Q: How can a small protein grip a site made largely of β-strands, where backbone groups need hydrogen-bond partners and nonpolar side chains lie among charged ones? The target is the catalytic subunit of bacterial molybdopterin synthase.

Its sequence is: MIACHNGVVRGTSRDGKPVSILEIDVDLNKVEMVINEMRSKKGIAAVEAHIFPGIRKVGEDVMLVVVAGDFRENVFKTLEETVNKLKETVVHKKEW

The starting minibinder, 92 residues long, is: SNYDYAIVLRFRGVNASFDQMHSLMSSLAGSLRGVGKYLKVVDQEGETLVVTVELFEEDFNRNRDRVVRAVERDHAAIIGDVQPEVEYIRLN

Predicted starting complex, target first:
């Protein structure tokens, strides 16, 4: 089984205000640490992440996470955890 | 995430390798750019390859035909020209 999450720039900030453009930065060392941790999970064959830093408009792709493994439960649990942890590594420098 | 709709494509009589499924997944990442936030799953279920794409309602309404055509095209290029059974499912 291979599952993929595609994340996009949301139209509102965490406090619900409209956002048209944001600048995204990412700590690649922290991303690598998360990916290596997730690769060790039970039933997991592969974990990949593609993050697109820089100036992004609302609706643009920002993060693609791919998890491959044996059982649906193992793959989906790992995918959700990977996405949540990678969101913690993304730094929003500016929101306009 | 709780998506609103699933698009399910079933390619019967297909026995895809892991490398073929991975190639299809990678090709679809490009073909589905700008569709929105989604979950995409590729799984070999017996002799049927099942491709599922879950979308929020707005993205589904705008893009469901594009998603189906993209999956059909990419499958034909990577795995084989097989007509899928297509199902649309409301998830909530």
């Amino acid at each position: 089984m291979i599952a993929c999450h595609n994340g996009v720039v949301r139209g509102t900030s965490r406090d619900g205000k409209p956002v048209s453009i944001l600048e995204i930065d990412v700590d690649l060392n922290k991303v690598e640490m998360v990916i290596n941790e997730m690769r060790s999970k039970k039933g997991i064959a592969a974990v990949e992440a593609h993050i697109f830093p820089g100036i992004r408009k609302v609706g643009e792709d920002v993060m693609l996470v791919v998890v491959a493994g044996d059982f649906r439960e193992n793959v989906f649990k790992t995918l959700e955890e990977t996405v949540n942890k990678l969101k913690e590594t993304v730094v929003h420098k500016k929101e306009w | 995430s709780n998506y609103d709709y699933a698009i399910v494509l079933r390619f019967r009589g297909v026995n895809a390798s892991f490398d073929q499924m991975h190639s299809l997944m990678s090709s679809l990442a490009g073909s589905l750019r700008g569709v929105g936030k989604y979950l995409k799953v590729v799984d070999q279920e017996g002799e049927t390859l099942v491709v599922t794409v879950e979308l929020f309602e707005e993205d589904f309404n705008r893009n469901r035909d594009r998603v189906v055509r993209a999956v059909e095209r990419d499958h034909a290029a990577i795995i084989g020209d097989v007509q899928p059974e297509v199902e649309y499912i409301r998830l909530n």

A: The binder's second strand pairs with the backbone of target Ile2, Cys4 and Asn6, while its first helix lies against the target's sheet. All structures and binding effects here are computational predictions, not measurements. Each candidate is compared with the best design so far, the reference.

Q: What comes of changing binder lysine 37 to glutamate?

A: The substitution is computed to be favorable and enters the reference. In its loop, Lys37 touches target His5 but sits near the like charge of target Lys87. Glu37 keeps the histidine contact and adds target Val8. Separating the two lysines may help, as may the closer fit.

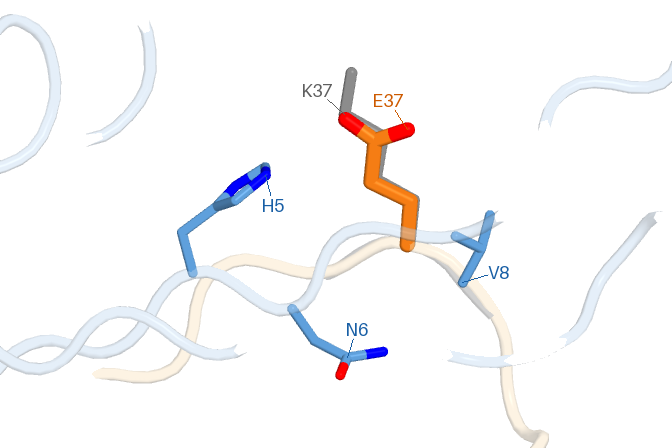
Lysine 37 to glutamate, with the old side chain gray, the new one orange, and target His5, Asn6 and Val8 blue. Throughout, dashed lines are the polar contacts of just the one model drawn; a bond that most other predictions lack is treated as absent in the text.

Q: And leucine 39 to serine?

A: That is computed to be unfavorable, so leucine stays. From the second strand it grazes target Ala3, Cys4, Phe76 and Leu79, whereas serine grazes only Cys4. A small polar group probably suits this nonpolar spot poorly.

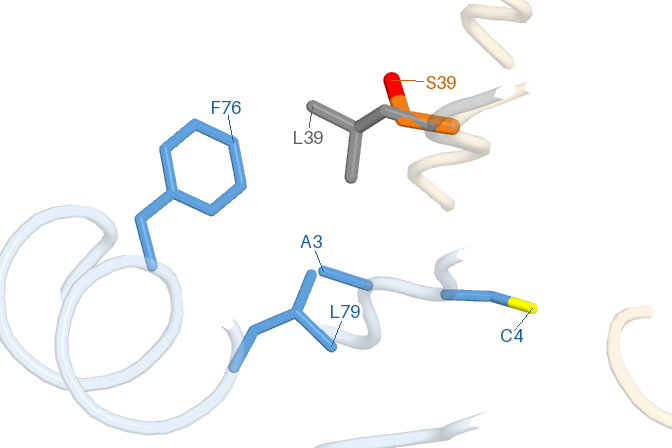
Leucine 39 to serine, beside target Ala3, Cys4, Phe76 and Leu79.

Q: What about glutamate 37 to arginine, tyrosine 38 to asparagine and lysine 40 to leucine?

A: Together they are computed to be neutral, and the reference stands. Packing loosens at all three positions, and binder Gly34 and Gly36 lose backbone hydrogen bonds. Positions 38 and 40 still pair with target Asn6 and Cys4 through the main chain, which may explain the tolerance.

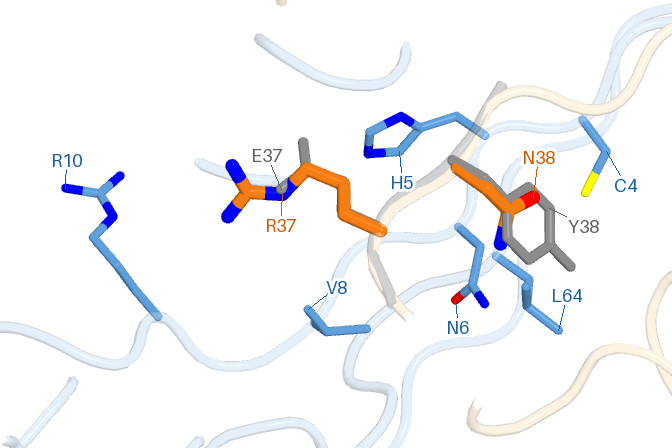
Tyrosine 38 to asparagine and glutamate 37 to arginine, near target His5, Asn6 and Val8.

Q: Alanine 29 to aspartate, glycine 36 to alanine and valine 41 to lysine?

A: This candidate is computed to be strongly unfavorable and is dropped. It has no reliable predicted placement, so its contacts are unknown. In the reference, Ala29 lies near target Leu64, Gly36 bonds to target Asn6, and Val41 rests on target Met1 and Phe76. Putting charges beside nonpolar groups is a plausible cause.

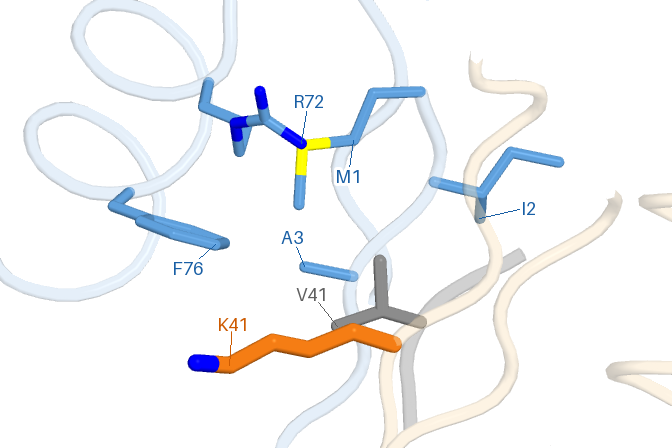
Valine 41 to lysine, with target Met1, Arg72 and Phe76.

Q: How do phenylalanine 18 to leucine, alanine 29 to leucine and glutamate 37 to lysine fare?

A: They are computed to be unfavorable, and none is kept. Leu29 gains packing against target Cys4, Leu64 and Val66, but position 18 loses target Ala68, and Lys37 again approaches target Lys87. Those costs may outweigh the added packing.

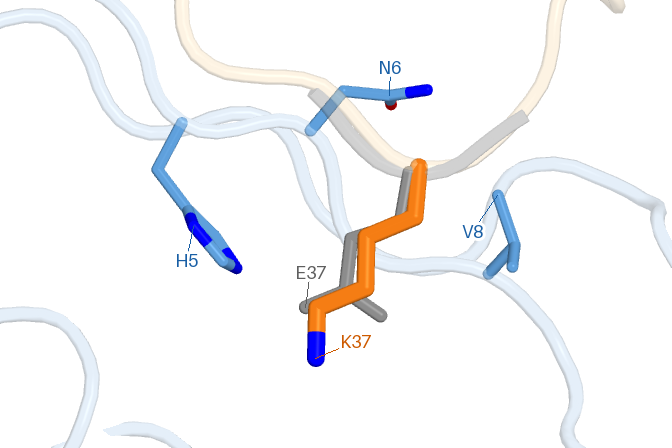
Glutamate 37 to lysine, near target His5, Asn6 and Val8.

Q: Glycine 30 to glutamate with arginine 90 to glutamate?

A: The pair is computed to be neutral, leaving the reference unchanged. These positions, in the first helix and fourth strand, make no consistent target contact before or after.

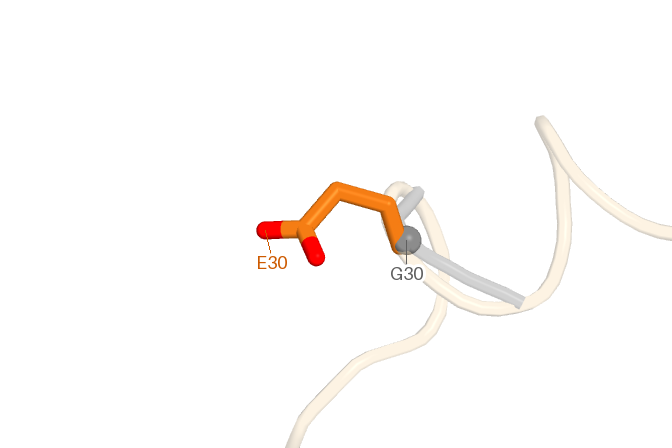
Glycine 30 to glutamate, with no target residue close enough to draw.

Q: What of arginine 33 to methionine, glutamate 37 to threonine and aspartate 43 to isoleucine?

A: The computed effect is strongly unfavorable, so the reference holds. Methionine cannot keep the salt bridge from loop residue Arg33 to target Asp61, and Thr37 only skims target His5 and Val8. Position 43 still touches target Met1. The weakened loop contacts may be responsible.

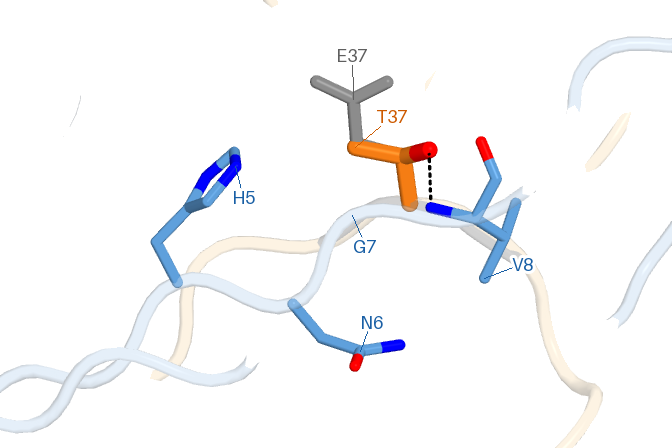
Glutamate 37 to threonine, alongside target His5, Asn6, Gly7 and Val8.

Q: Tyrosine 38 to glutamate, lysine 40 to phenylalanine and aspartate 43 to phenylalanine?

A: These strand substitutions are computed to be strongly unfavorable and are set aside. They retain their respective contacts with target Asn6, Cys4 and Met1. Binder Gly34 loses its bond to target Asp61, but the contacts do not explain so large a decline.

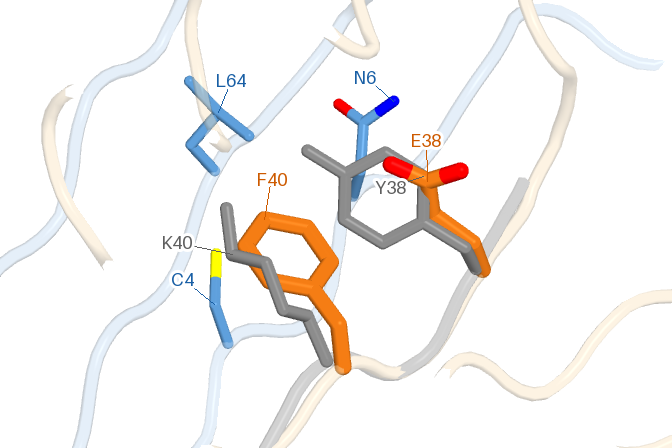
Tyrosine 38 to glutamate and lysine 40 to phenylalanine, by target Cys4, Asn6 and Leu64.

Q: And arginine 33 to lysine, tyrosine 38 to glutamate and valine 41 to leucine?

A: This set is also computed to be strongly unfavorable and is discarded. Glu38 keeps the strand pairing and Leu41 adds target Ala3, but Lys33, though still positive, lets go of target Asp61. Hydrogen bonds from binder His22, Gly34 and Gly36 vanish too. Arginine's longer reach and forked tip may matter beyond its charge.

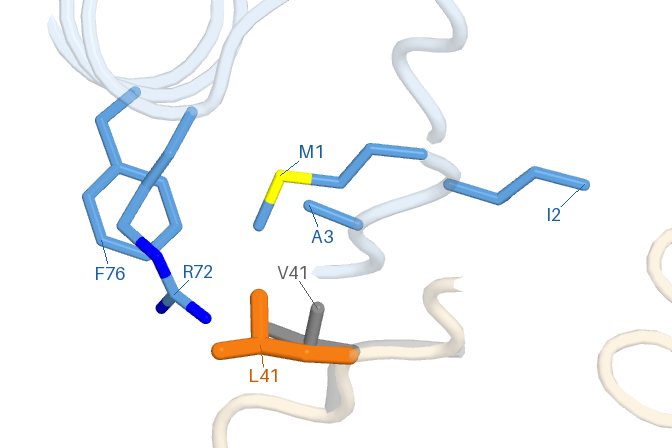
Valine 41 to leucine, among target Met1, Ala3 and Phe76.

Q: Glutamate 37 to threonine, leucine 39 to methionine and aspartate 43 to isoleucine?

A: Computed to be strongly unfavorable, this candidate goes no further. Its position on the target is too uncertain to read contacts from. It shares Thr37 and Ile43 with an earlier poor candidate, which casts suspicion on them without isolating either.

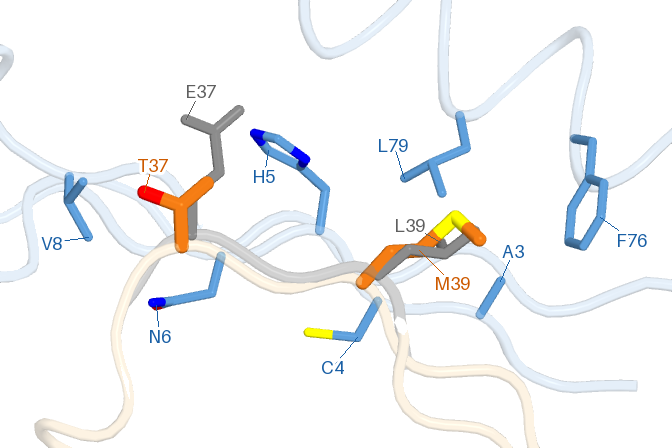
Glutamate 37 to threonine and leucine 39 to methionine, laid onto the reference pose near target His5, Val8 and Phe76.

Q: What happens with histidine 22 to tryptophan, serine 26 to methionine and alanine 29 to isoleucine?

A: They are computed to be favorable, and all three join the reference. Where His22 hydrogen-bonds to target Glu48, Trp22 spreads over target Ile2, Ala46, Glu48, Val66 and Ala68. Met26 reaches target Val66, and Ile29 meets target Cys4 and Leu64, where their smaller predecessors make little contact. This helix face probably buries more of the nonpolar sheet, though the credit cannot be divided.

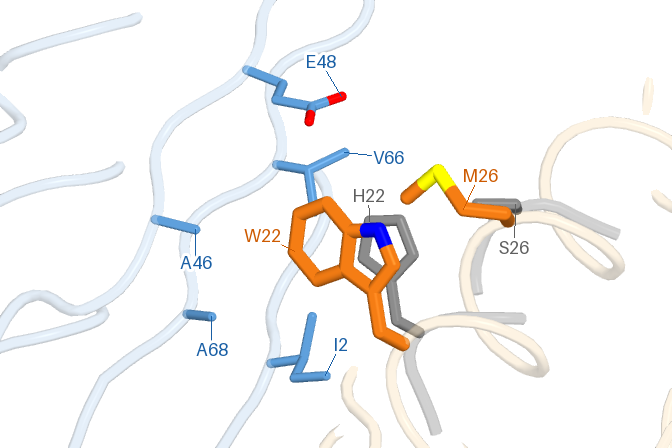
Histidine 22 to tryptophan and serine 26 to methionine, over target Ile2, Glu48 and Val66.

Q: Phenylalanine 18 to glycine, methionine 25 to lysine and aspartate 43 to glutamate?

A: The result is computed to be neutral, and nothing is carried forward. Gly18 gives up target Ile2 and Ala68, and binder Trp22 loses much of its packing. Meanwhile Lys25 forms a salt bridge with target Glu48, and Glu43 with target Arg72. Gains and losses may cancel.

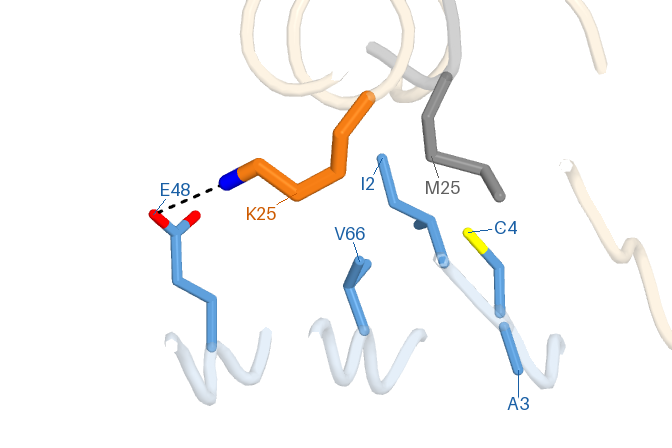
Methionine 25 to lysine, near target Ile2, Glu48 and Val66.

Q: How about valine 42 to isoleucine, aspartate 43 to glutamate and valine 71 to isoleucine?

A: This combination is computed to be favorable and becomes the reference. Glu43, a methylene longer than aspartate, bridges to target Arg72 while still touching target Met1. Position 42 keeps its backbone bond to target Ile2, and position 71, in the second helix, has no lasting target contact. Binder Arg33 also gains target Phe52, and Gly34 bonds to target Asp61. The new bridge is a plausible contributor.

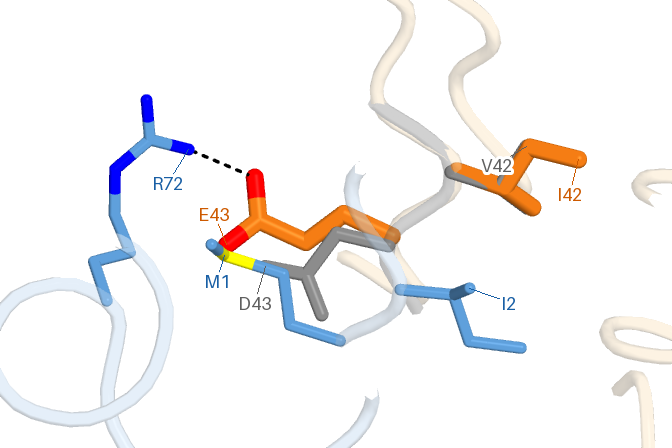
Aspartate 43 to glutamate and valine 42 to isoleucine, with target Met1, Ile2 and Arg72.

Q: Tyrosine 3 to arginine, arginine 33 to lysine and glycine 34 to serine?

A: These loop substitutions are computed to be strongly unfavorable and are left behind. Lys33 loses target Phe52 and the bridge to target Asp61, while Ser34 loses the backbone bond to that aspartate. Position 3 no longer brushes target His5, and binder Glu37 parts from target Val8 and Arg10. The loop around Arg33 appears to lose its anchor.

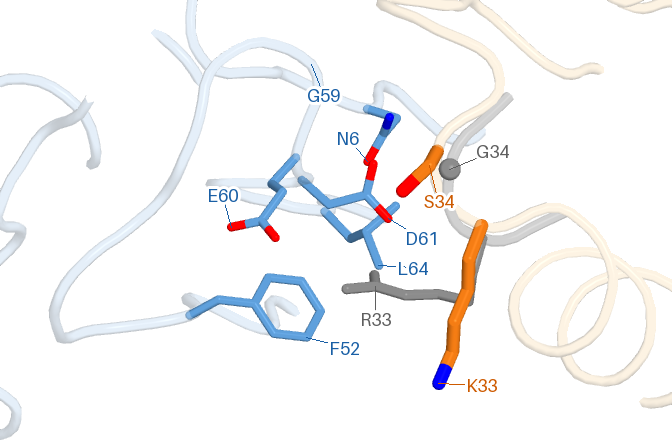
Arginine 33 to lysine and glycine 34 to serine, near target Phe52, Glu60 and Asp61.

Q: And phenylalanine 18 to methionine, glycine 34 to arginine and glycine 36 to threonine?

A: The outcome is computed to be unfavorable, so the reference remains. Met18 holds target Ile2 but not Ala68, and positions 34 and 36 lose their backbone bonds to target Asp61 and Asn6. Glycine may permit a loop shape that larger residues resist.

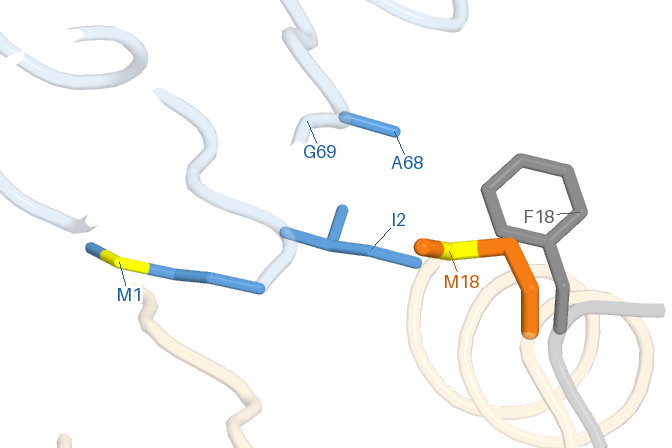
Phenylalanine 18 to methionine, beside target Ile2 and Ala68.

Q: What about lysine 40 to leucine with isoleucine 42 to valine?

A: The pair is computed to be favorable, and both are kept. Backbone bonds to target Cys4 and Ile2 persist, while binder positions 29 and 40 stop packing against that cysteine. The contacts do not account for the gain.

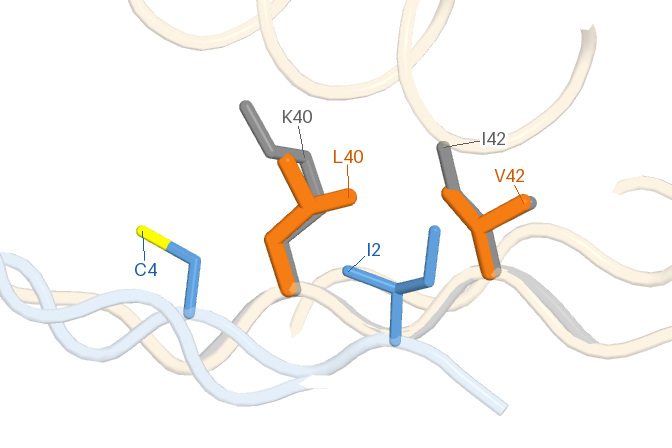
Lysine 40 to leucine and isoleucine 42 to valine, opposite target Ile2 and Cys4.

Q: Which design is best overall?

A: That latest candidate is, with a confidently predicted interface computed to be far more favorable than the starting one. It differs from the start by Trp22, Met26, Ile29, Glu37, Leu40, Glu43 and Ile71.

Its sequence is: SNYDYAIVLRFRGVNASFDQMWSLMMSLIGSLRGVGEYLLVVEQEGETLVVTVELFEEDFNRNRDRVVRAIERDHAAIIGDVQPEVEYIRLN

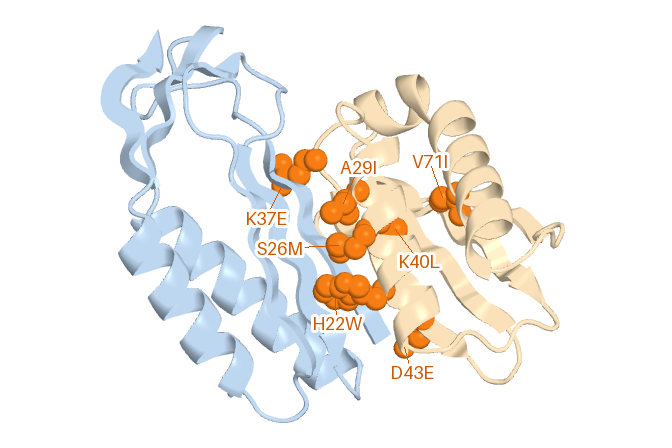
The final complex, with the target pale blue, the binder pale orange and side chains that differ from the start as orange spheres.

Q: So what does this target want from a binder?

A: The predictions favor a strand whose positions 38, 40 and 42 pair with the target backbone, with nonpolar Leu39 and Val41 facing target Phe76. They favor bulky nonpolar helix residues at 18, 22, 25, 26 and 29, covering the patch around target Ile2, Leu64, Val66 and Ala68. Around this core, they prefer Arg33 against target Asp61, Glu43 against target Arg72, Glu37 beside target His5 and Val8, and glycines at 34 and 36.

They disfavor serine at binder position 39 and lysine at 37. Judging only from combined substitutions, they also argue against replacing Arg33 (even with lysine) or the loop glycines, and against Thr37, Glu38, charges at 29 and 41, and nonpolar residues at 43.